Mutating a nanobody against a BrnT family toxin

The target is a BrnT family toxin: MKFEWDENKRRANIRKHGVDFVDAASIFDGDVVVILDDRFEYGEARYIAFGLLRGKSIKVIVVAYTERGGNVRIISARKALKHEESFYFEQIAD

The starting binder is a nanobody, numbered sequentially along its chain: EVQLVESGGGLVQPGRSLTLSCAASGFTVSSRFMGWYRQAPGKQRELVAAILGEGTSLADSVKGRFTISRDNAKNSIYLQMNSLRPEDTALYYCAALSWDSEQDYWGQGTQVTVSS

The site on the target combines a hydrophobic strand surface (I35, I48, F50) with a helical stretch carrying H83, E84, F87, E90 and Q91. It also includes the charged residues K16, D37, D38, R39 and R78. All structures and binding effects here are model predictions, not experimental findings. Each round is compared with the reference, the best design so far, which at first is the starting nanobody.

1. Is W99K predicted to improve on the reference? No, it is a large step backward. W99, in the binder's CDR3, lies against target I35, R39, I48 and E84, with a backbone hydrogen bond to R78. With lysine, no reliable binding arrangement emerges, plausibly because a broad nonpolar ring gives way to a positive charge near two target arginines.

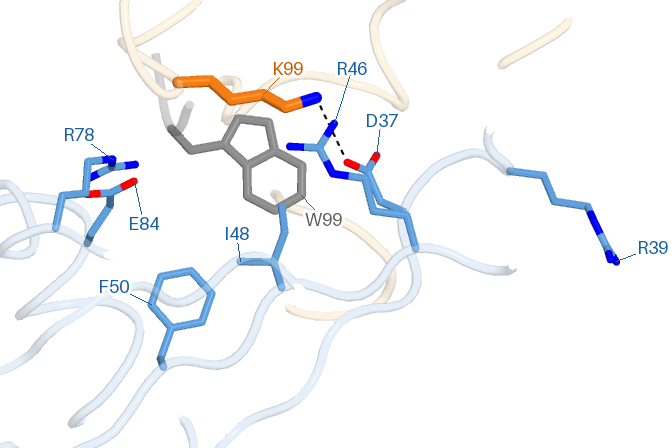
W99K, with the old side chain gray, the new one orange and target residues, including R39, I48, R78 and E84, blue. Each close-up shows one of several predicted models, with close polar atoms joined by dashes; the text goes by what most predictions agree on, which may be fewer bonds.

2. Would ordering E102K give us a better binder? No, a far worse one is expected. E102 in CDR3 rests against target R39 and forms a salt bridge with it. Reversing the charge probably turns attraction into repulsion, and the variant cannot be placed with confidence.

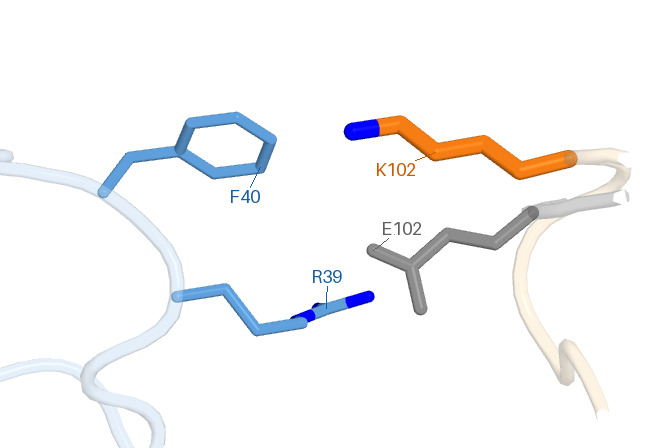
E102K, laid onto the earlier design's pose, beside target R39 and F40.

3. Is binding lost with L97N? Yes, predicted binding declines sharply. L97 in CDR3 sits against target H83, whereas the asparagine variant has no dependable pose. A small polar amide may offer too little surface to that histidine ring.

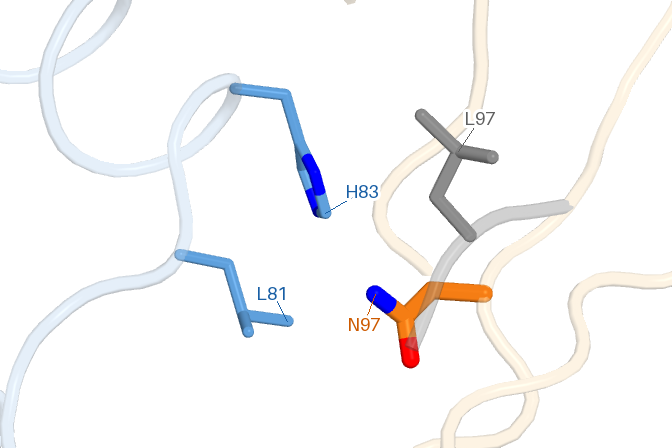
L97N, laid onto the earlier design's pose, with target L81 and H83.

4. What happens when the binder carries S31A, F33R and L58K? Predicted binding deteriorates badly. In the reference, CDR1 residue S31 meets target R39, F33 nestles against target H83, E84 and F87, and CDR2 residue L58 grazes target E90. The variant's placement is uncertain. Losing the phenyl ring is a reasonable suspect, but the three effects cannot be separated.

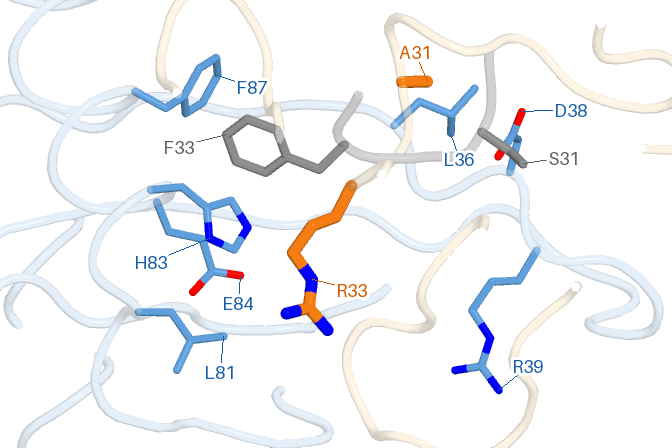
F33R and S31A, with target residues including R39, H83, E84 and F87.

5. Does L52R come out ahead of the reference? No, it is predicted to fall far behind. L52 in CDR2 contacts target I35, F50 and F87, all hydrophobic. Arginine yields no convincing complex, probably because burying a charge there sheds water without supplying a partner.

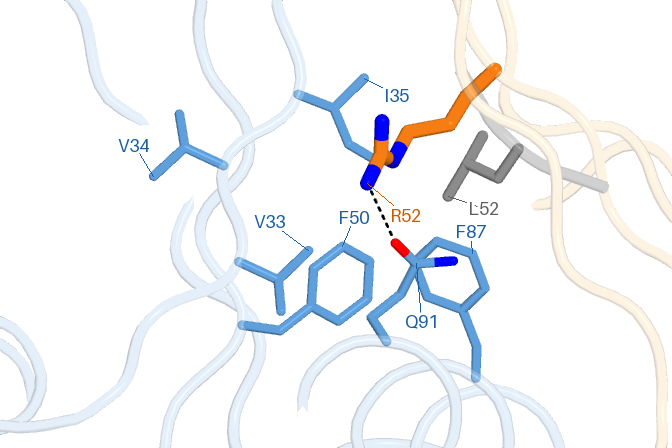
L52R among target residues including I35, F50 and F87.

6. Would we get a better binder by ordering L58Q? No, the prediction is a roughly equivalent one, so the reference stays. Leucine and glutamine both merely brush target E90, suggesting that this side chain contributes little to the interface.

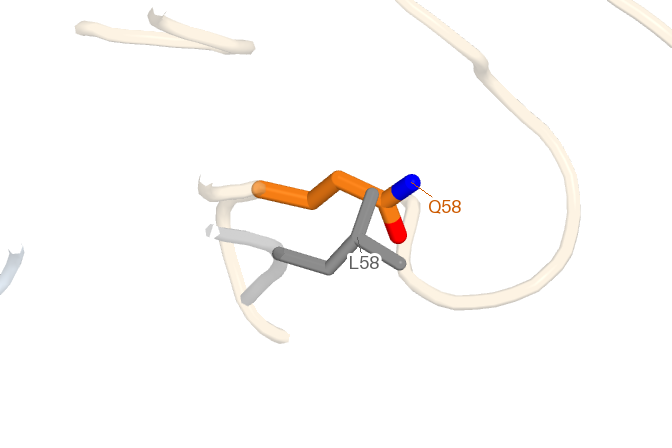
L58Q, with no target residue close enough to be drawn.

7. Do S31D, S57V and E102W together cost us binding? Yes, computed binding drops steeply. Binder S31 and E102 originally contact target R39, while S57 in CDR2 leans on target E90. The variant has no trustworthy pose. Tryptophan cannot keep the glutamate's salt bridge, although either serine replacement could also matter.

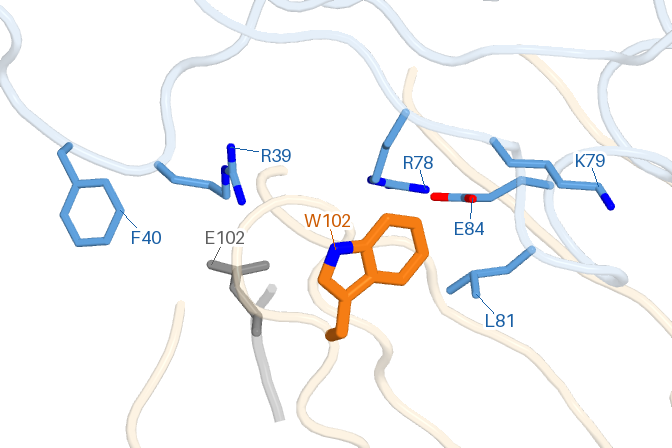
E102W, laid onto the earlier design's pose, near target residues including R39, F40 and R78.

8. What becomes of binding with G55Q? It is expected to weaken greatly. G55 in CDR2 lies just within reach of target F87 and Q91, and glutamine leaves the complex poorly defined. The loop may need glycine's small size or its unusual backbone freedom.

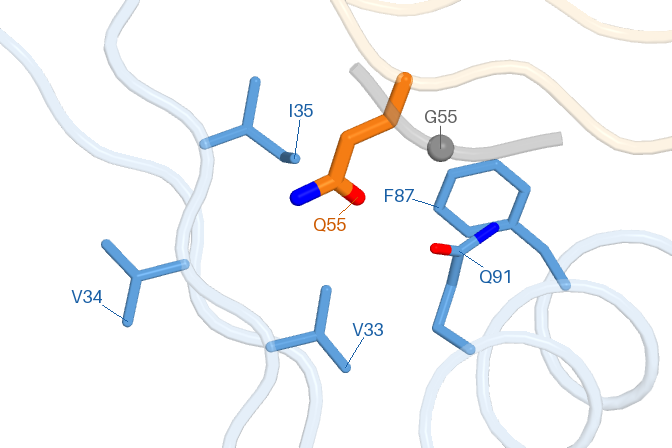
G55Q near target residues including I35, F87 and Q91.

9. Is the combination of S31Y, G53L and W99M an improvement? No, it is a predicted step backward. It enlarges binder S31 beside target R39 and binder G53 beside target I35, while removing the broadly contacting tryptophan. With no reliable new contacts to inspect, we cannot assign the loss to any one mutation.

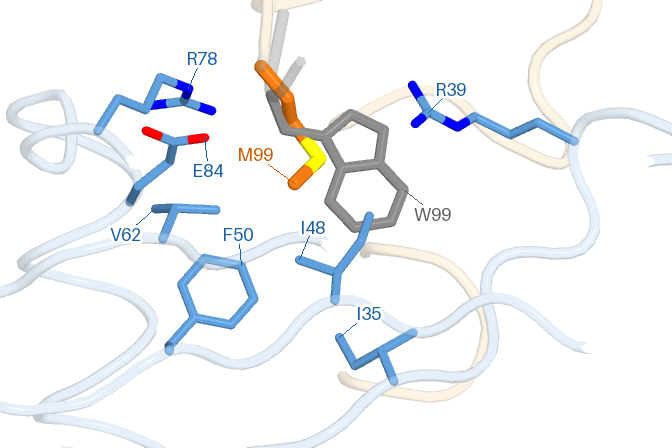
W99M with target residues including I35, I48, F50 and R78.

10. Would ordering S31H, L52W and W99Y get us a better binder? No, a much worse one is predicted. The original residues together cover target R39 and the hydrophobic surface around I35, and the variant finds no clear seat there. Tryptophan may be too bulky at binder position 52, but that change is not isolated.

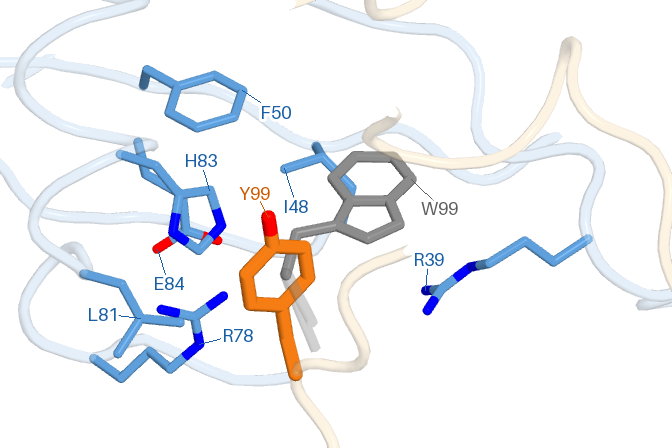
W99Y, laid onto the earlier design's pose, with target residues including R39, I48 and F50.

11. Is binding lost with F33Y? Yes, modelled binding falls a long way. Tyrosine adds only a hydroxyl to the binder ring that meets target H83, E84 and F87, yet the pose becomes unreliable. Perhaps the fit leaves that hydroxyl neither room nor a suitable hydrogen bond partner.

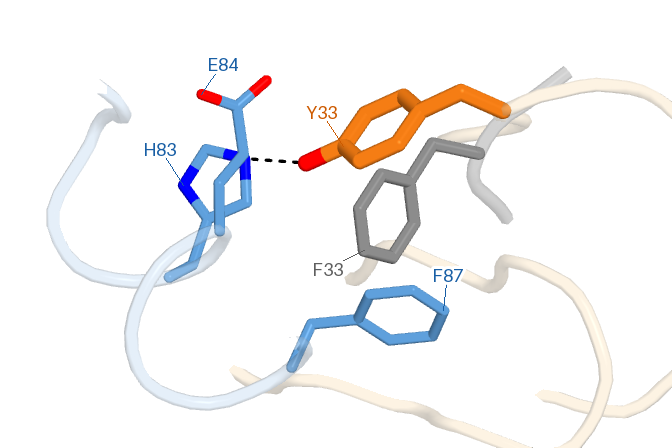
F33Y beside target H83, E84 and F87.

12. What happens when the binder carries S101G? Predicted binding improves, and this variant becomes the reference. Neither serine nor glycine at this CDR3 position keeps a steady hold on the target, so direct contacts do not explain the gain. Glycine might let the loop bend more comfortably.

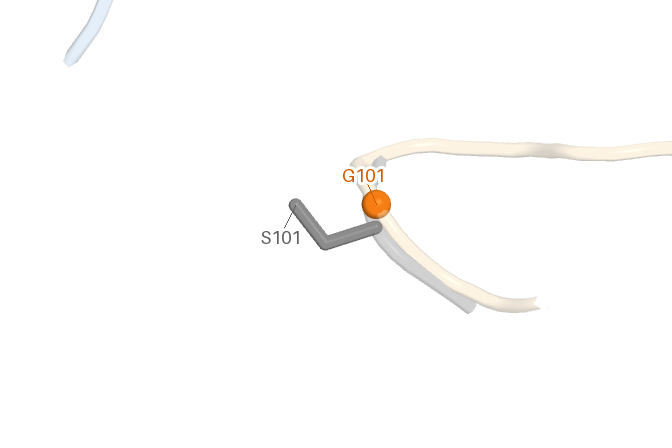
S101G, with no target residue near enough to be drawn.

13. Do G55L, L58Y and L97H improve on the new reference? No, they are predicted to set it far back. Binder L55 presses on target F87 and Q91, Y58 gains a faint touch on target E90, and H97 keeps the contact with target H83. Elsewhere, binder S98 loses its backbone hydrogen bond to H83, and binder D100 leaves both target R39 and the like-charged D37. These mixed changes do not identify a culprit.

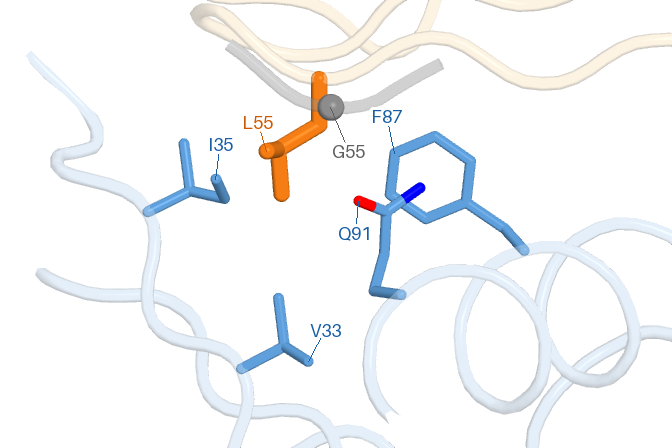
G55L with target V33, I35, F87 and Q91.

14. Would G53M be a better binder to order? No, it is expected to be far worse. G53 in CDR2 only skims target I35, and methionine gives no credible pose. A long side chain may crowd the interface or distort the loop.

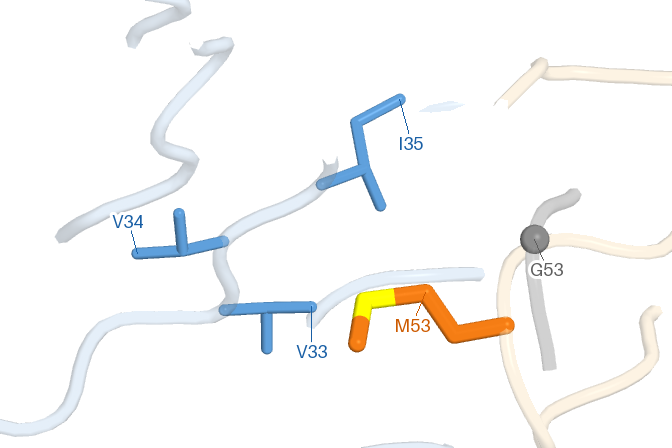
G53M beside target V33, V34 and I35.

15. Do we lose binding with R32Y, W99L and Q103T? Yes, the predicted decline is large. Binder positions 32 and 103 make no lasting target contact before or after. W99, which in this reference touches target R39, I48 and F50, becomes a leucine touching I48, with a backbone hydrogen bond to R78. Binder S31 gains a hydrogen bond to target D38, while S98 and D100 lose the same contacts as in round 13. The contacts do not settle why the loss is so great.

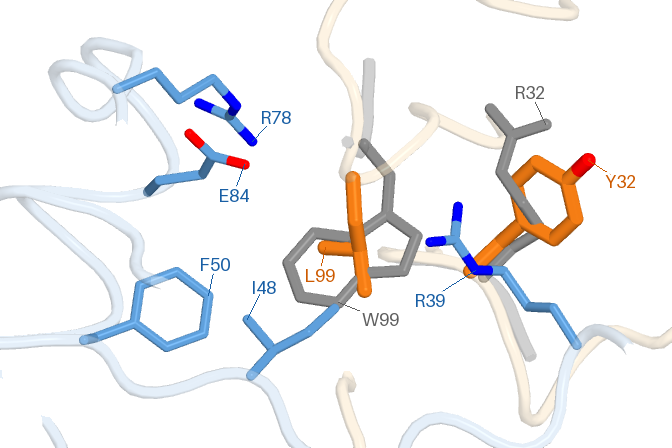
W99L and R32Y, with target residues including R39, I48, F50 and R78.

16. What does G55L do alone? Predicted binding deteriorates severely. Leucine extends glycine's light touch into packing against target I35, F87 and Q91. Binder A50 also reaches F87, and W99 gains a backbone hydrogen bond to target R78. Added contacts do not explain a loss, but glutamine also fares badly here, suggesting that the loop needs glycine. This mutation could be enough to account for round 13.

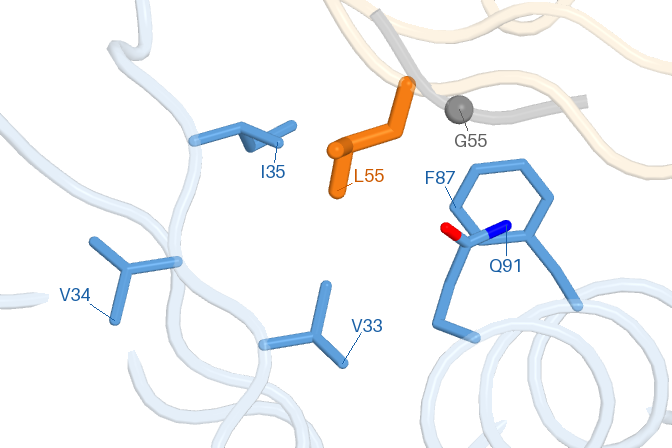
G55L among target residues including I35, F87 and Q91.

17. Are L58Y, L97H and W99L together predicted to beat the reference? Yes, they improve it, and all three join S101G in the new reference. Binder Y58 brushes target E90, and H97 stays against target H83. L99 keeps target I48, trades R39 and F50 for D37, and makes a backbone hydrogen bond to R78. Binder D100 also gains a backbone bond to R78 and leaves R39 and the like-charged D37, while S98 loses its bond to H83. A better seated CDR3 may be the reason, though no single mutation earns the credit.

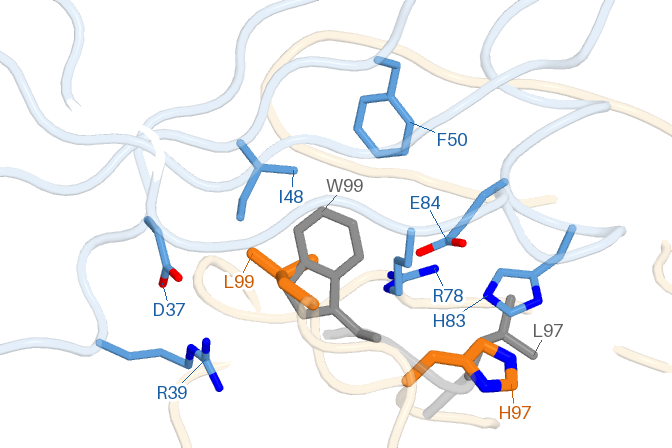
W99L and L97H, with target residues including D37, I48, R78 and H83.

18. Would adding R32Y give us a better binder? Yes, a better one is predicted, and it becomes the reference. In the preceding design, R32 of CDR1 sits near target R39, positive against positive. Tyrosine packs against that arginine instead, probably relieving repulsion, and binder S31 gains a hydrogen bond to target D38. Since R32Y and W99L now coexist well, round 15 may reflect Q103T or the absence of Y58 and H97.

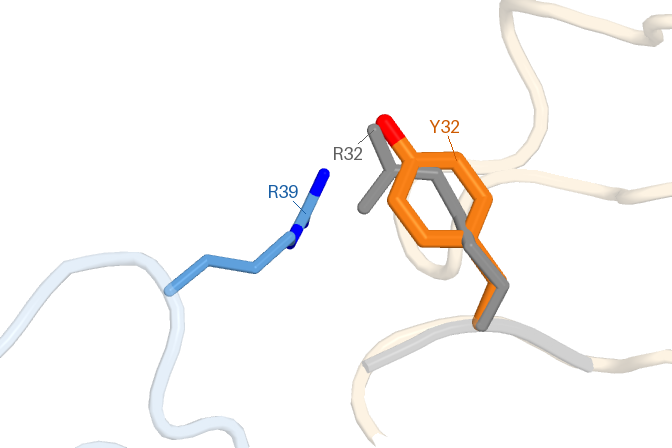
R32Y beside target R39.

The best design overall carries R32Y, L58Y, L97H, W99L and S101G, has a confidently modelled interface, and is predicted to bind far better than the start: EVQLVESGGGLVQPGRSLTLSCAASGFTVSSYFMGWYRQAPGKQRELVAAILGEGTSYADSVKGRFTISRDNAKNSIYLQMNSLRPEDTALYYCAAHSLDGEQDYWGQGTQVTVSS

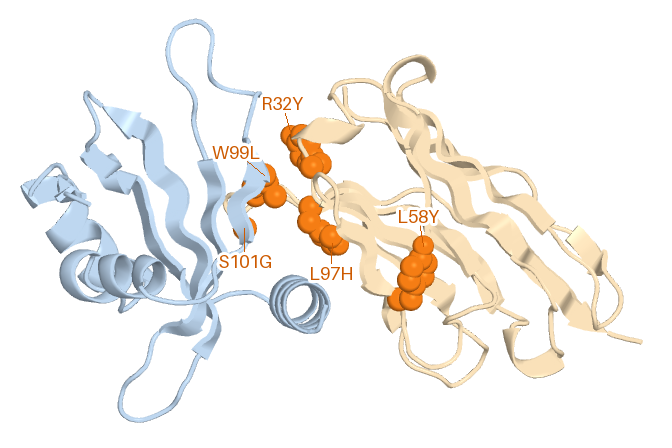
The whole final complex, with the target pale blue, the binder pale orange and side chains that differ from the start as orange spheres.

So what does this target want from a binder? The predictions favor a nonpolar center, with binder F33 against target H83 and F87, and binder L52 against target I35, F50 and F87. In CDR3 they favor enough surface at position 97 to cover target H83, as leucine or histidine provides, and a hydrophobic residue at 99 against target I48. Histidine 97 and leucine 99 are favored as a set with Y58, in a loop that has glycine at 101 and makes backbone bonds to target R78.

Around that center, the predictions favor complementary polar contacts. Binder Y32 lies against target R39, and S31 bonds to target D38. An acid suits binder position 102, which pairs with target R39 at the start and K16 at the end. Binder K63 forms a salt bridge with target E90, while T56 and Y58 make backbone bonds to target Q91 and E90, respectively.

The predictions argue against positive charges at binder positions 32, 52, 99 and 102, asparagine at 97, an added hydroxyl on F33, and larger residues in place of G53 or G55, even when they add contacts.